# Reading the interface between a minibinder and a nematode deaminase

A proline, preceded by a pair of glycines and followed by a phenylalanine, marks the site on this target, a CMP/dCMP-type deaminase domain-containing protein from Rhabditida. Its loop lies among largely nonpolar helical surfaces, against which a 63-residue minibinder was modelled.

Target sequence: MTPSVDDKSLPPNHKELMAEAVAEACRGVECGDGGPFGAVIVDNKGNVVAKGHNMVLVTKDPTMHAEMTAIRNACKALGKFDLSGHTLYTSCYPCPMCMGASLWARFDAIYYGATAQQVRLDDIII

Starting binder: MKALLVIEKDGKPYRELLENATDEDFKEVKEIVEKYKDDPNVMWGYLFVDDDGDILETDSMPF

Computed backbone of the complex, before any changes:
């Protein structure tokens, strides 16, 4: 059984949003910040509120994954710690750390990879 | 097509972004990664993107 999330609620530009995550990954590789991973966070109207890329190499911090960077940037930009009403698009499936951070952020949805596949949040045991 | 490759070995990063990658370039990237995949001291990751901007394949060495 899939989660009860209605696919009709997806932002209308979801393919473009995943392309923005890819572009962020490219920027991170070009500048030497980290691995080839990018993420964007969007509101329920499809507007990008923050982006992030892997910064593990430049920071020497193993937690500075693309998702973590994007979450931190979104919370700073919005002045809050709750990202309900927002969706995460990430170029690669989130690791256990990033999945946990995403649950704490309370995203409405998480999409990853080439087909923007949705992460099944109710399969995660906290 | 695009190919992004990052390898970090002994504190020395190697990175490459190929704006006009071919299938042969993707094969070469995977062959390079294969040489390092069993070395726990080497970080590596790649991302392949098609001409439409869609992700074809991505993988990395977790730490």
């Amino acid at each position: 059984m899939t989660p009860s999330v209605d696919d009709k609620s997806l932002p209308p530009n979801h393919k473009e949003l995943m392309a923005e995550a890819v572009a962020e990954a490219c920027r991170g590789v070009e500048c030497g910040d980290g691995g080839p991973f990018g993420a964007v966070i969007v509101d329920n109207k499809g507007n990008v509120v923050a982006k992030g890329h892997n910064m593990v190499l430049v920071t020497k911090d193993p937690t500075m994954h693309a998702e973590m960077t994007a979450i931190r940037n979104a919370c700073k930009a919005l002045g809050k710690f709750d990202l309900s009403g927002h969706t995460l698009y990430t170029s690669c499936y989130p690791c256990p750390m990033c999945m946990g951070a995403s649950l704490w952020a309370r995203f409405d949805a998480i999409y990853y990879g080439a087909t923007a596949q949705q992460v099944r949040l109710d399969d995660i045991i906290i | 097509m695009k190919a992004l490759l990052v390898i970090e070995k002994d504190g020395k990063p190697y990175r490459e972004l190929l704006e006009n990658a071919t299938d042969e370039d993707f094969k070469e990237v995977k062959e390079i990664v294969e040489k390092y995949k069993d070395d726990p001291n080497v970080m590596w990751g790649y991302l392949f993107v098609d001409d439409d901007g869609d992700i074809l394949e991505t993988d990395s060495m977790p730490f």

Structures and outcomes alike were computed, not measured, with each effect on binding judged from how the predicted interface was rated.

That proline was the target's P36. At the start, binder L4 and V6 lay against it and against target V29, while binder I55 covered a patch around target M18 and V22. Every swap below was made in the binder, and each variant was compared with its parent, the best design up to then.

## L4I

L4I was predicted to weaken binding. In the binder's first strand, leucine had reached target A25, C26, V29 and P36; isoleucine kept all but A25. Branching nearer the backbone may have suited this surface less well, though the contacts alone did not establish a cause.

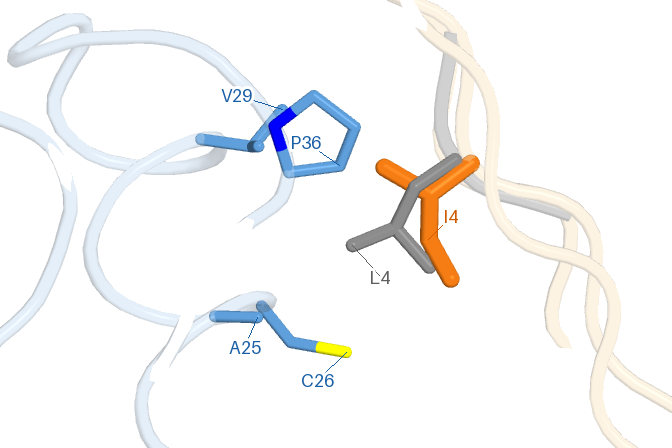
L4I beside target A25, C26, V29 and P36, with the old side chain gray, the new one orange and target residues blue. In every panel, a dashed line is a polar contact in that particular model; the description keeps to bonds found in a majority of the models.

## S60H

With S60H, the modelled interaction was essentially unchanged. Serine and histidine both rested against target F37 from the fourth strand, so the larger ring apparently added little. Binder L4 lost target A25 here too, suggesting that this contact alone did not explain the L4I result.

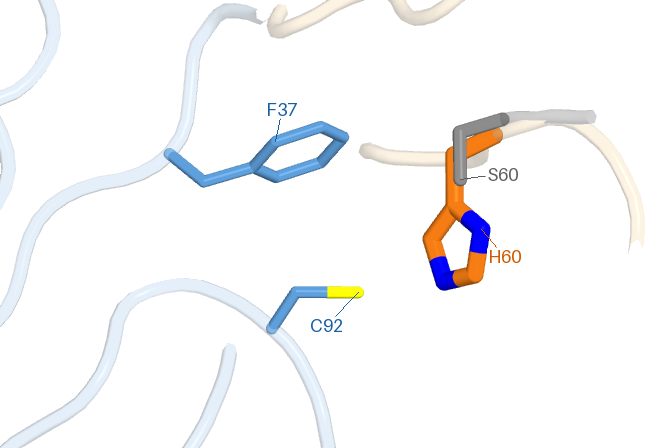
S60H with target F37 and C92.

## D54S/I55T

D54S/I55T was expected to bind about as well as the parent. In this binder loop, serine gave up the salt bridge to target K15, and threonine kept target G113 and A114 while releasing M18, V22 and S91. The backbone of binder F63 gained a hydrogen bond to target H65. Either that compensated, or the loop contributed less than its reach suggested.

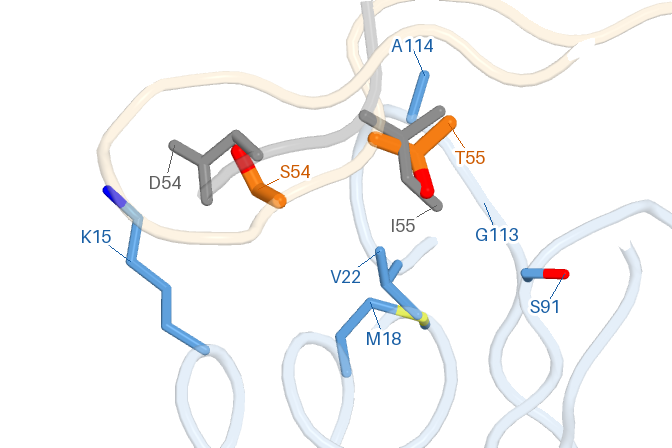
D54S/I55T with target K15, M18, V22, S91, G113 and A114.

## V49A

V49A made no appreciable difference to predicted binding. Valine in the third strand had leaned on target V22, which the shorter alanine only grazed. This hydrophobic contact therefore appeared dispensable.

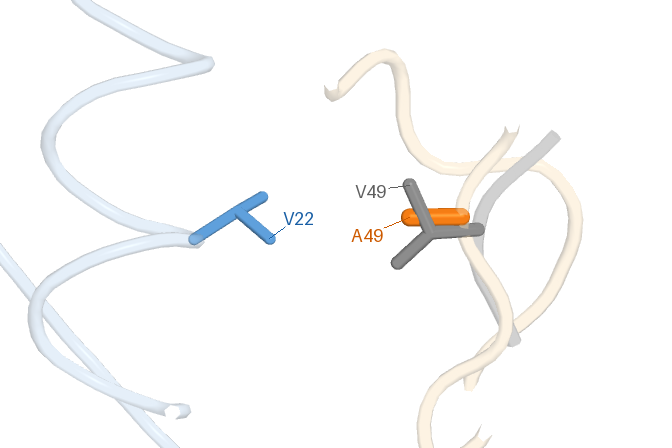
V49A next to target V22.

## L4T/V6E

The modelled interaction became far weaker with L4T/V6E. The original pair had covered target A25, C26, V29 and the G34 to P36 stretch, but the variant could not be placed reliably on the target. Burying a hydroxyl and a carboxylate against a nonpolar surface is costly, which offered a likely reason, though neither swap was tested alone.

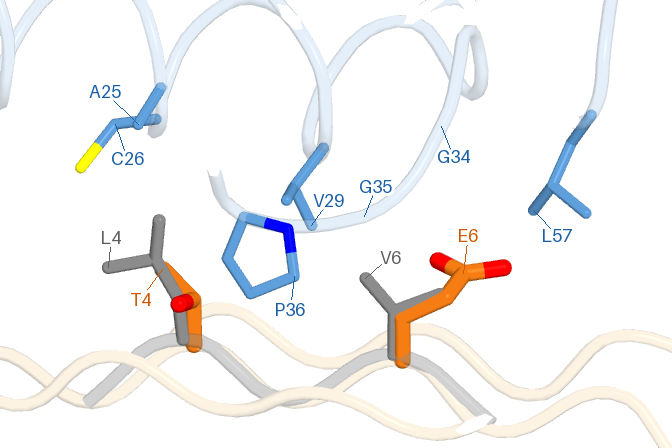
L4T/V6E with target A25, C26, V29, G34, G35, P36 and L57.

## E8D

E8D left predicted binding about where it had been. Glutamate in the first strand had touched target L57, and the shorter aspartate still did. Leucine offers an acid no charged partner, so this was probably a simple surface contact that either length could supply.

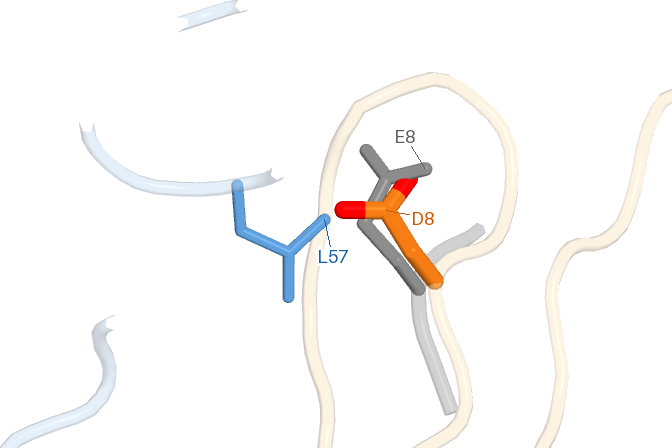
E8D beside target L57.

## I55A

I55A was expected to be neither a stronger nor a weaker binder. Of the target patch spanning M18, V22, S91, G113 and A114, alanine retained only G113, and binder D54 lost its salt bridge. Binder F63 again gained a backbone hydrogen bond to target H65, and also met V56. As with threonine, a large side chain at binder position 55 seemed optional.

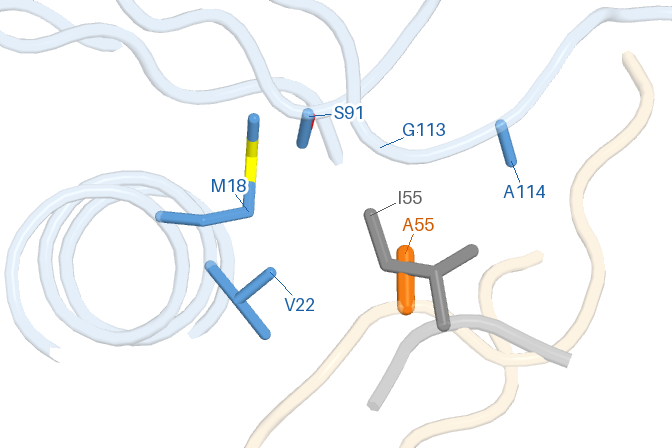
I55A with target M18, V22, S91, G113 and A114.

## L4A/V6F

L4A/V6F was predicted to weaken binding. The original packing around target V29 and P36 gave way to an uncertain placement, so no new contacts could be read. Both new side chains were nonpolar, hinting that shape mattered too: alanine may have left a gap, or phenylalanine may have crowded the target's glycine loop.

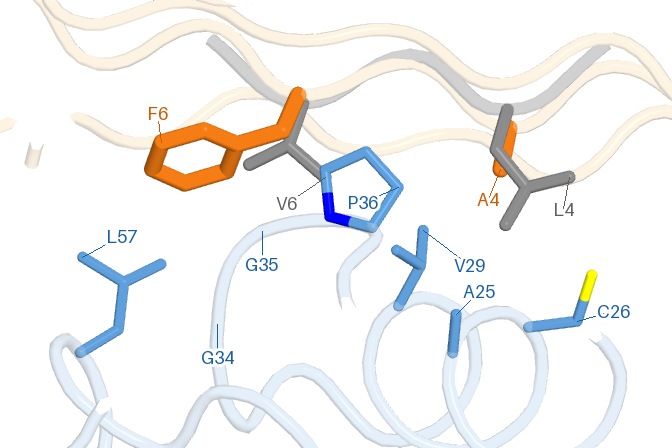
L4A/V6F with target A25, C26, V29, G34, G35, P36 and L57.

## P13V

P13V was predicted to strengthen binding. Proline in the second strand had only brushed target L57, whereas valine packed against it. Binder F63 also gained target G34 and L57, and the backbone of binder D52 hydrogen-bonded to target K15, although binder R15 and V49 lost some packing.

Valine favors strands and restores the backbone NH that proline lacks, so it may have steadied the sheet while giving target L57 a hydrophobic partner. This variant became the parent.

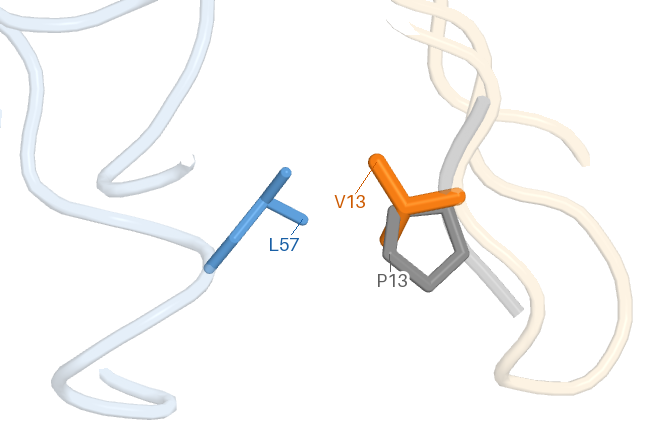
P13V beside target L57.

## K2N/L17I

Against the new parent, K2N/L17I was expected to be a weaker binder. Lysine in the first strand had just reached target C26, and asparagine made no lasting contact. In the second strand, isoleucine kept target E30 but traded C26 for V29. Uncovering C26 may have mattered, as may the loss of binder D52's hydrogen bond, but the swaps could not be separated.

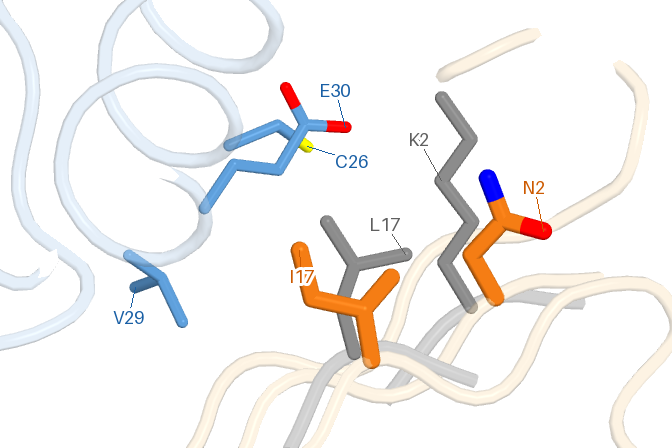
K2N/L17I with target C26, V29 and E30.

## R15Y/D59T

R15Y/D59T weakened the modelled interaction. Binder R15, in the second strand, had hydrogen-bonded to the backbone of target V29 and E30 and lain against G32; tyrosine merely packed against V29 and E30. Binder position 59 skimmed target F37 before and after. Arginine suits the free carbonyls at a helix end, making its loss the likelier, though unproven, cause.

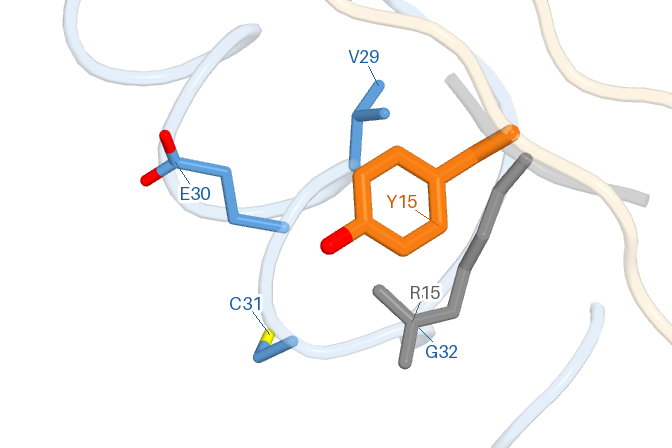
R15Y with target V29, E30, C31 and G32.

## L4F/T58M

Predicted binding was weaker for L4F/T58M. Phenylalanine kept target C26 and V29 but lost A25 and P36, while methionine in the fourth strand added target P36 and F37 to threonine's contact with C92. The binder shifted, pulling its V6 off target G35 and P36 and breaking its R15 hydrogen bond to V29. The added bulk seemed to displace the binder from a better fit.

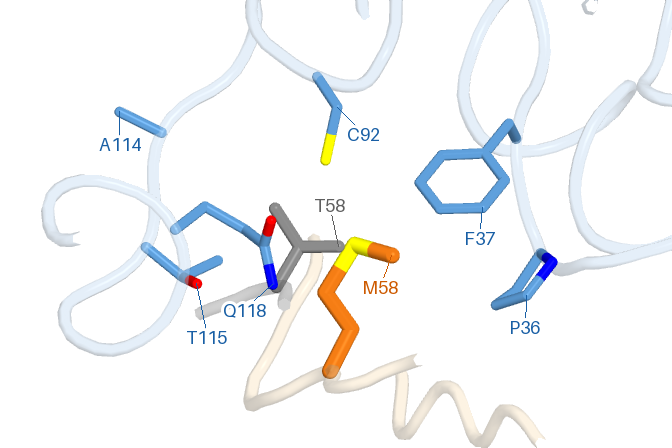
T58M with target P36, F37, C92, A114, T115 and Q118.

## T58L/F63M

T58L/F63M was expected to be a much weaker binder. Leucine exchanged target C92 for F37 and V119. At the binder's C-terminus, methionine kept target G35, L57 and the backbone bond to H65, and added V56 and a backbone bond to N54, but lost the ring's contacts with G34 and F37.

The binder moved again, its L4 leaving target A25 and P36 and its V6 leaving V29. Both variants that enlarged binder T58 thus shifted, hinting at limited room, although each carried another swap.

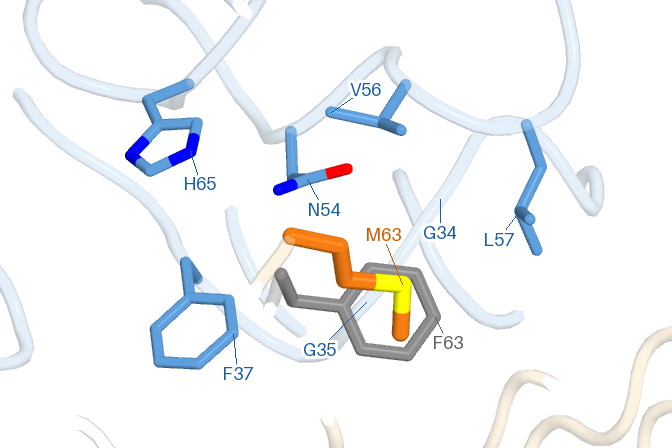
F63M with target G34, G35, F37, N54, V56, L57 and H65.

## E19R

E19R had no clear effect on predicted binding. This binder loop residue had put a negative charge near target E30, and arginine turned that repulsion into a salt bridge. Water may have screened the pair enough to make either arrangement unimportant. The parent was retained.

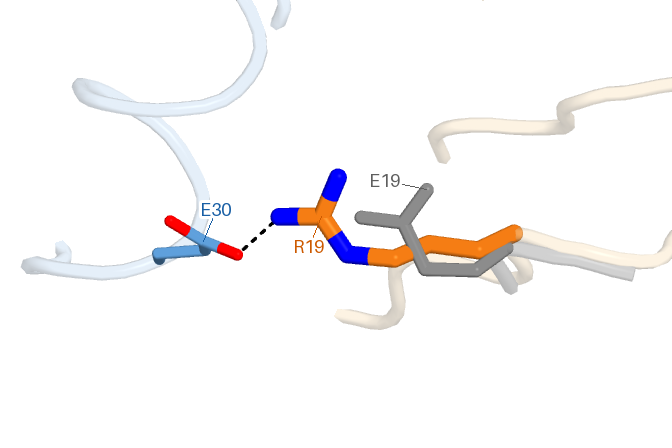
E19R next to target E30.

## K12E/P62G

The modelled interaction grew stronger with K12E/P62G. Binder position 12, in the second strand, had no persistent target contact as lysine or glutamate. Near the C-terminus, proline had none either, and glycine only grazed target V56. Binder F63, however, gained V56 as binder M43 lost it.

A more flexible tail may have let the ring settle, but a contribution from the charge reversal could not be excluded. Both swaps joined P13V in the parent.

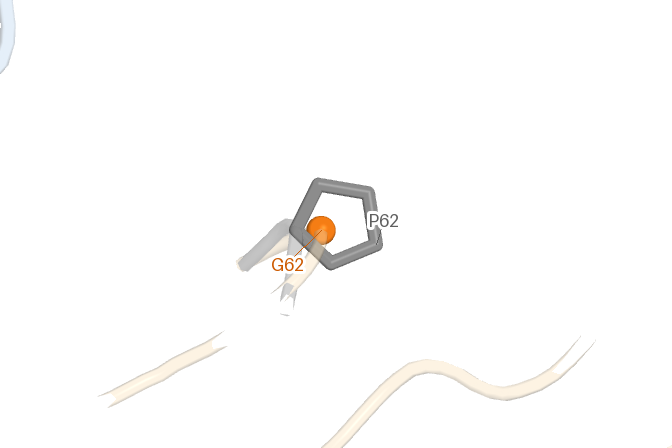
P62G, with no target residue close enough to be drawn.

## V13S/F63G

V13S/F63G was predicted to weaken binding greatly. Serine lost valine's hold on target L57. Glycine kept the backbone hydrogen bond to target H65 but surrendered all the ring's packing against G34, G35, F37, N54, V56 and L57. Binder M43 and L47 picked up target L57 and P36, evidently too little to replace the missing hydrophobic cover.

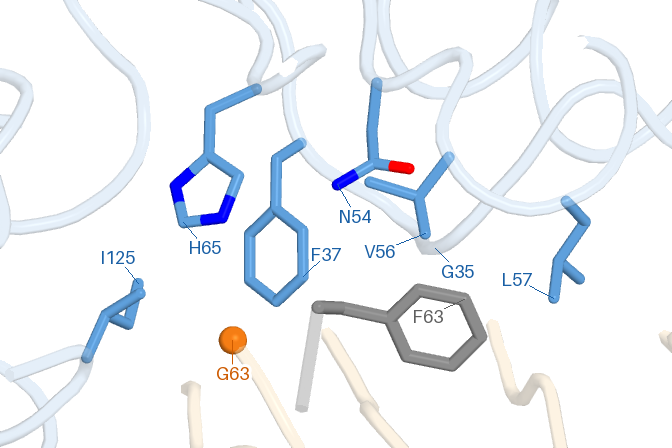
F63G with target G35, F37, N54, V56, L57, H65 and I125.

## V13N/F63Y

V13N/F63Y was also expected to be a weaker binder. Asparagine, like serine, failed to hold target L57. Tyrosine kept target G35, F37, L57 and the H65 bond, and its backbone bonded to N54, but it lost packing on G34, N54 and V56. Retaining a ring may explain why the decline was smaller than with glycine, although position 13 differed too.

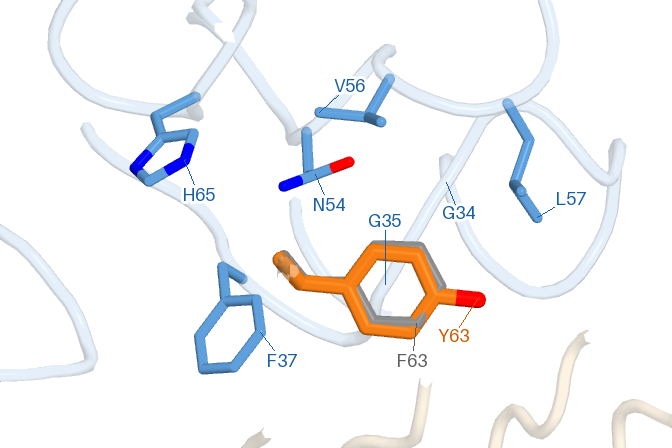
F63Y with target G34, G35, F37, N54, V56, L57 and H65.

## K37R

Predicted binding stayed much the same with K37R. Neither lysine nor arginine at this position in the binder's helix made steady contact with the target, and the charge was preserved, so little change was chemically reasonable. The swap was not kept.

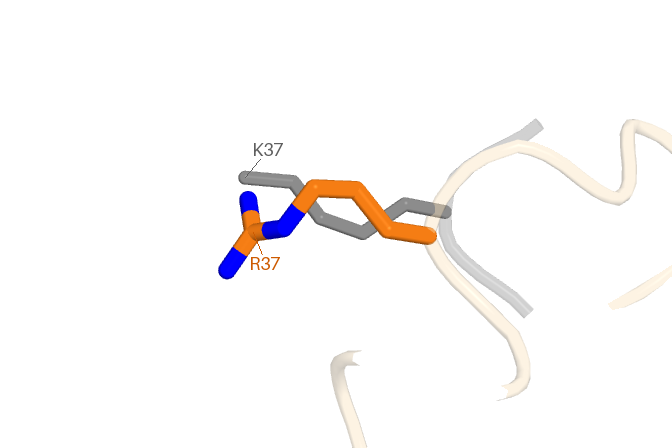
K37R, with no target residue near enough to be shown.

## The final design and what the target favors

The best design carried K12E/P13V/P62G. It was predicted to bind far more strongly than the starting design, with a confidently modelled interface.

Final binder: MKALLVIEKDGEVYRELLENATDEDFKEVKEIVEKYKDDPNVMWGYLFVDDDGDILETDSMGF

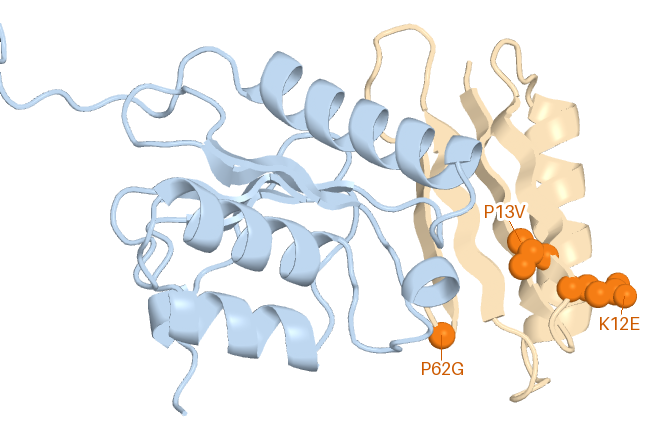
The final complex, with the target pale blue, the binder pale orange and side chains that differ from the start shown as orange spheres.

The predictions favored well-fitted nonpolar side chains over two neighbouring parts of the target. Around target V29 and P36, these were leucine at binder position 4 and valine at 6. Around target L57, they were valine at 13 and phenylalanine at 63, whose ring also reached target G34, G35, F37, N54 and V56. Only L4 and V13 were supported by single swaps; the others rested on paired changes.

Paired evidence also favored arginine at binder position 15 for the backbone of target V29 and E30, leucine at 17 over target C26, a compact threonine at 58 beside target C92, and glycine at 62 together with glutamate at 12. Binder positions 8, 19, 37, 49, 54, 55 and 60 tolerated the swaps tried, and salt bridges to target K15 and E30 appeared optional.

The changes to avoid, by these predictions, were polar side chains at binder positions 4, 6 and 13, extra bulk at 4, 6 or 58, and replacement of the terminal phenylalanine.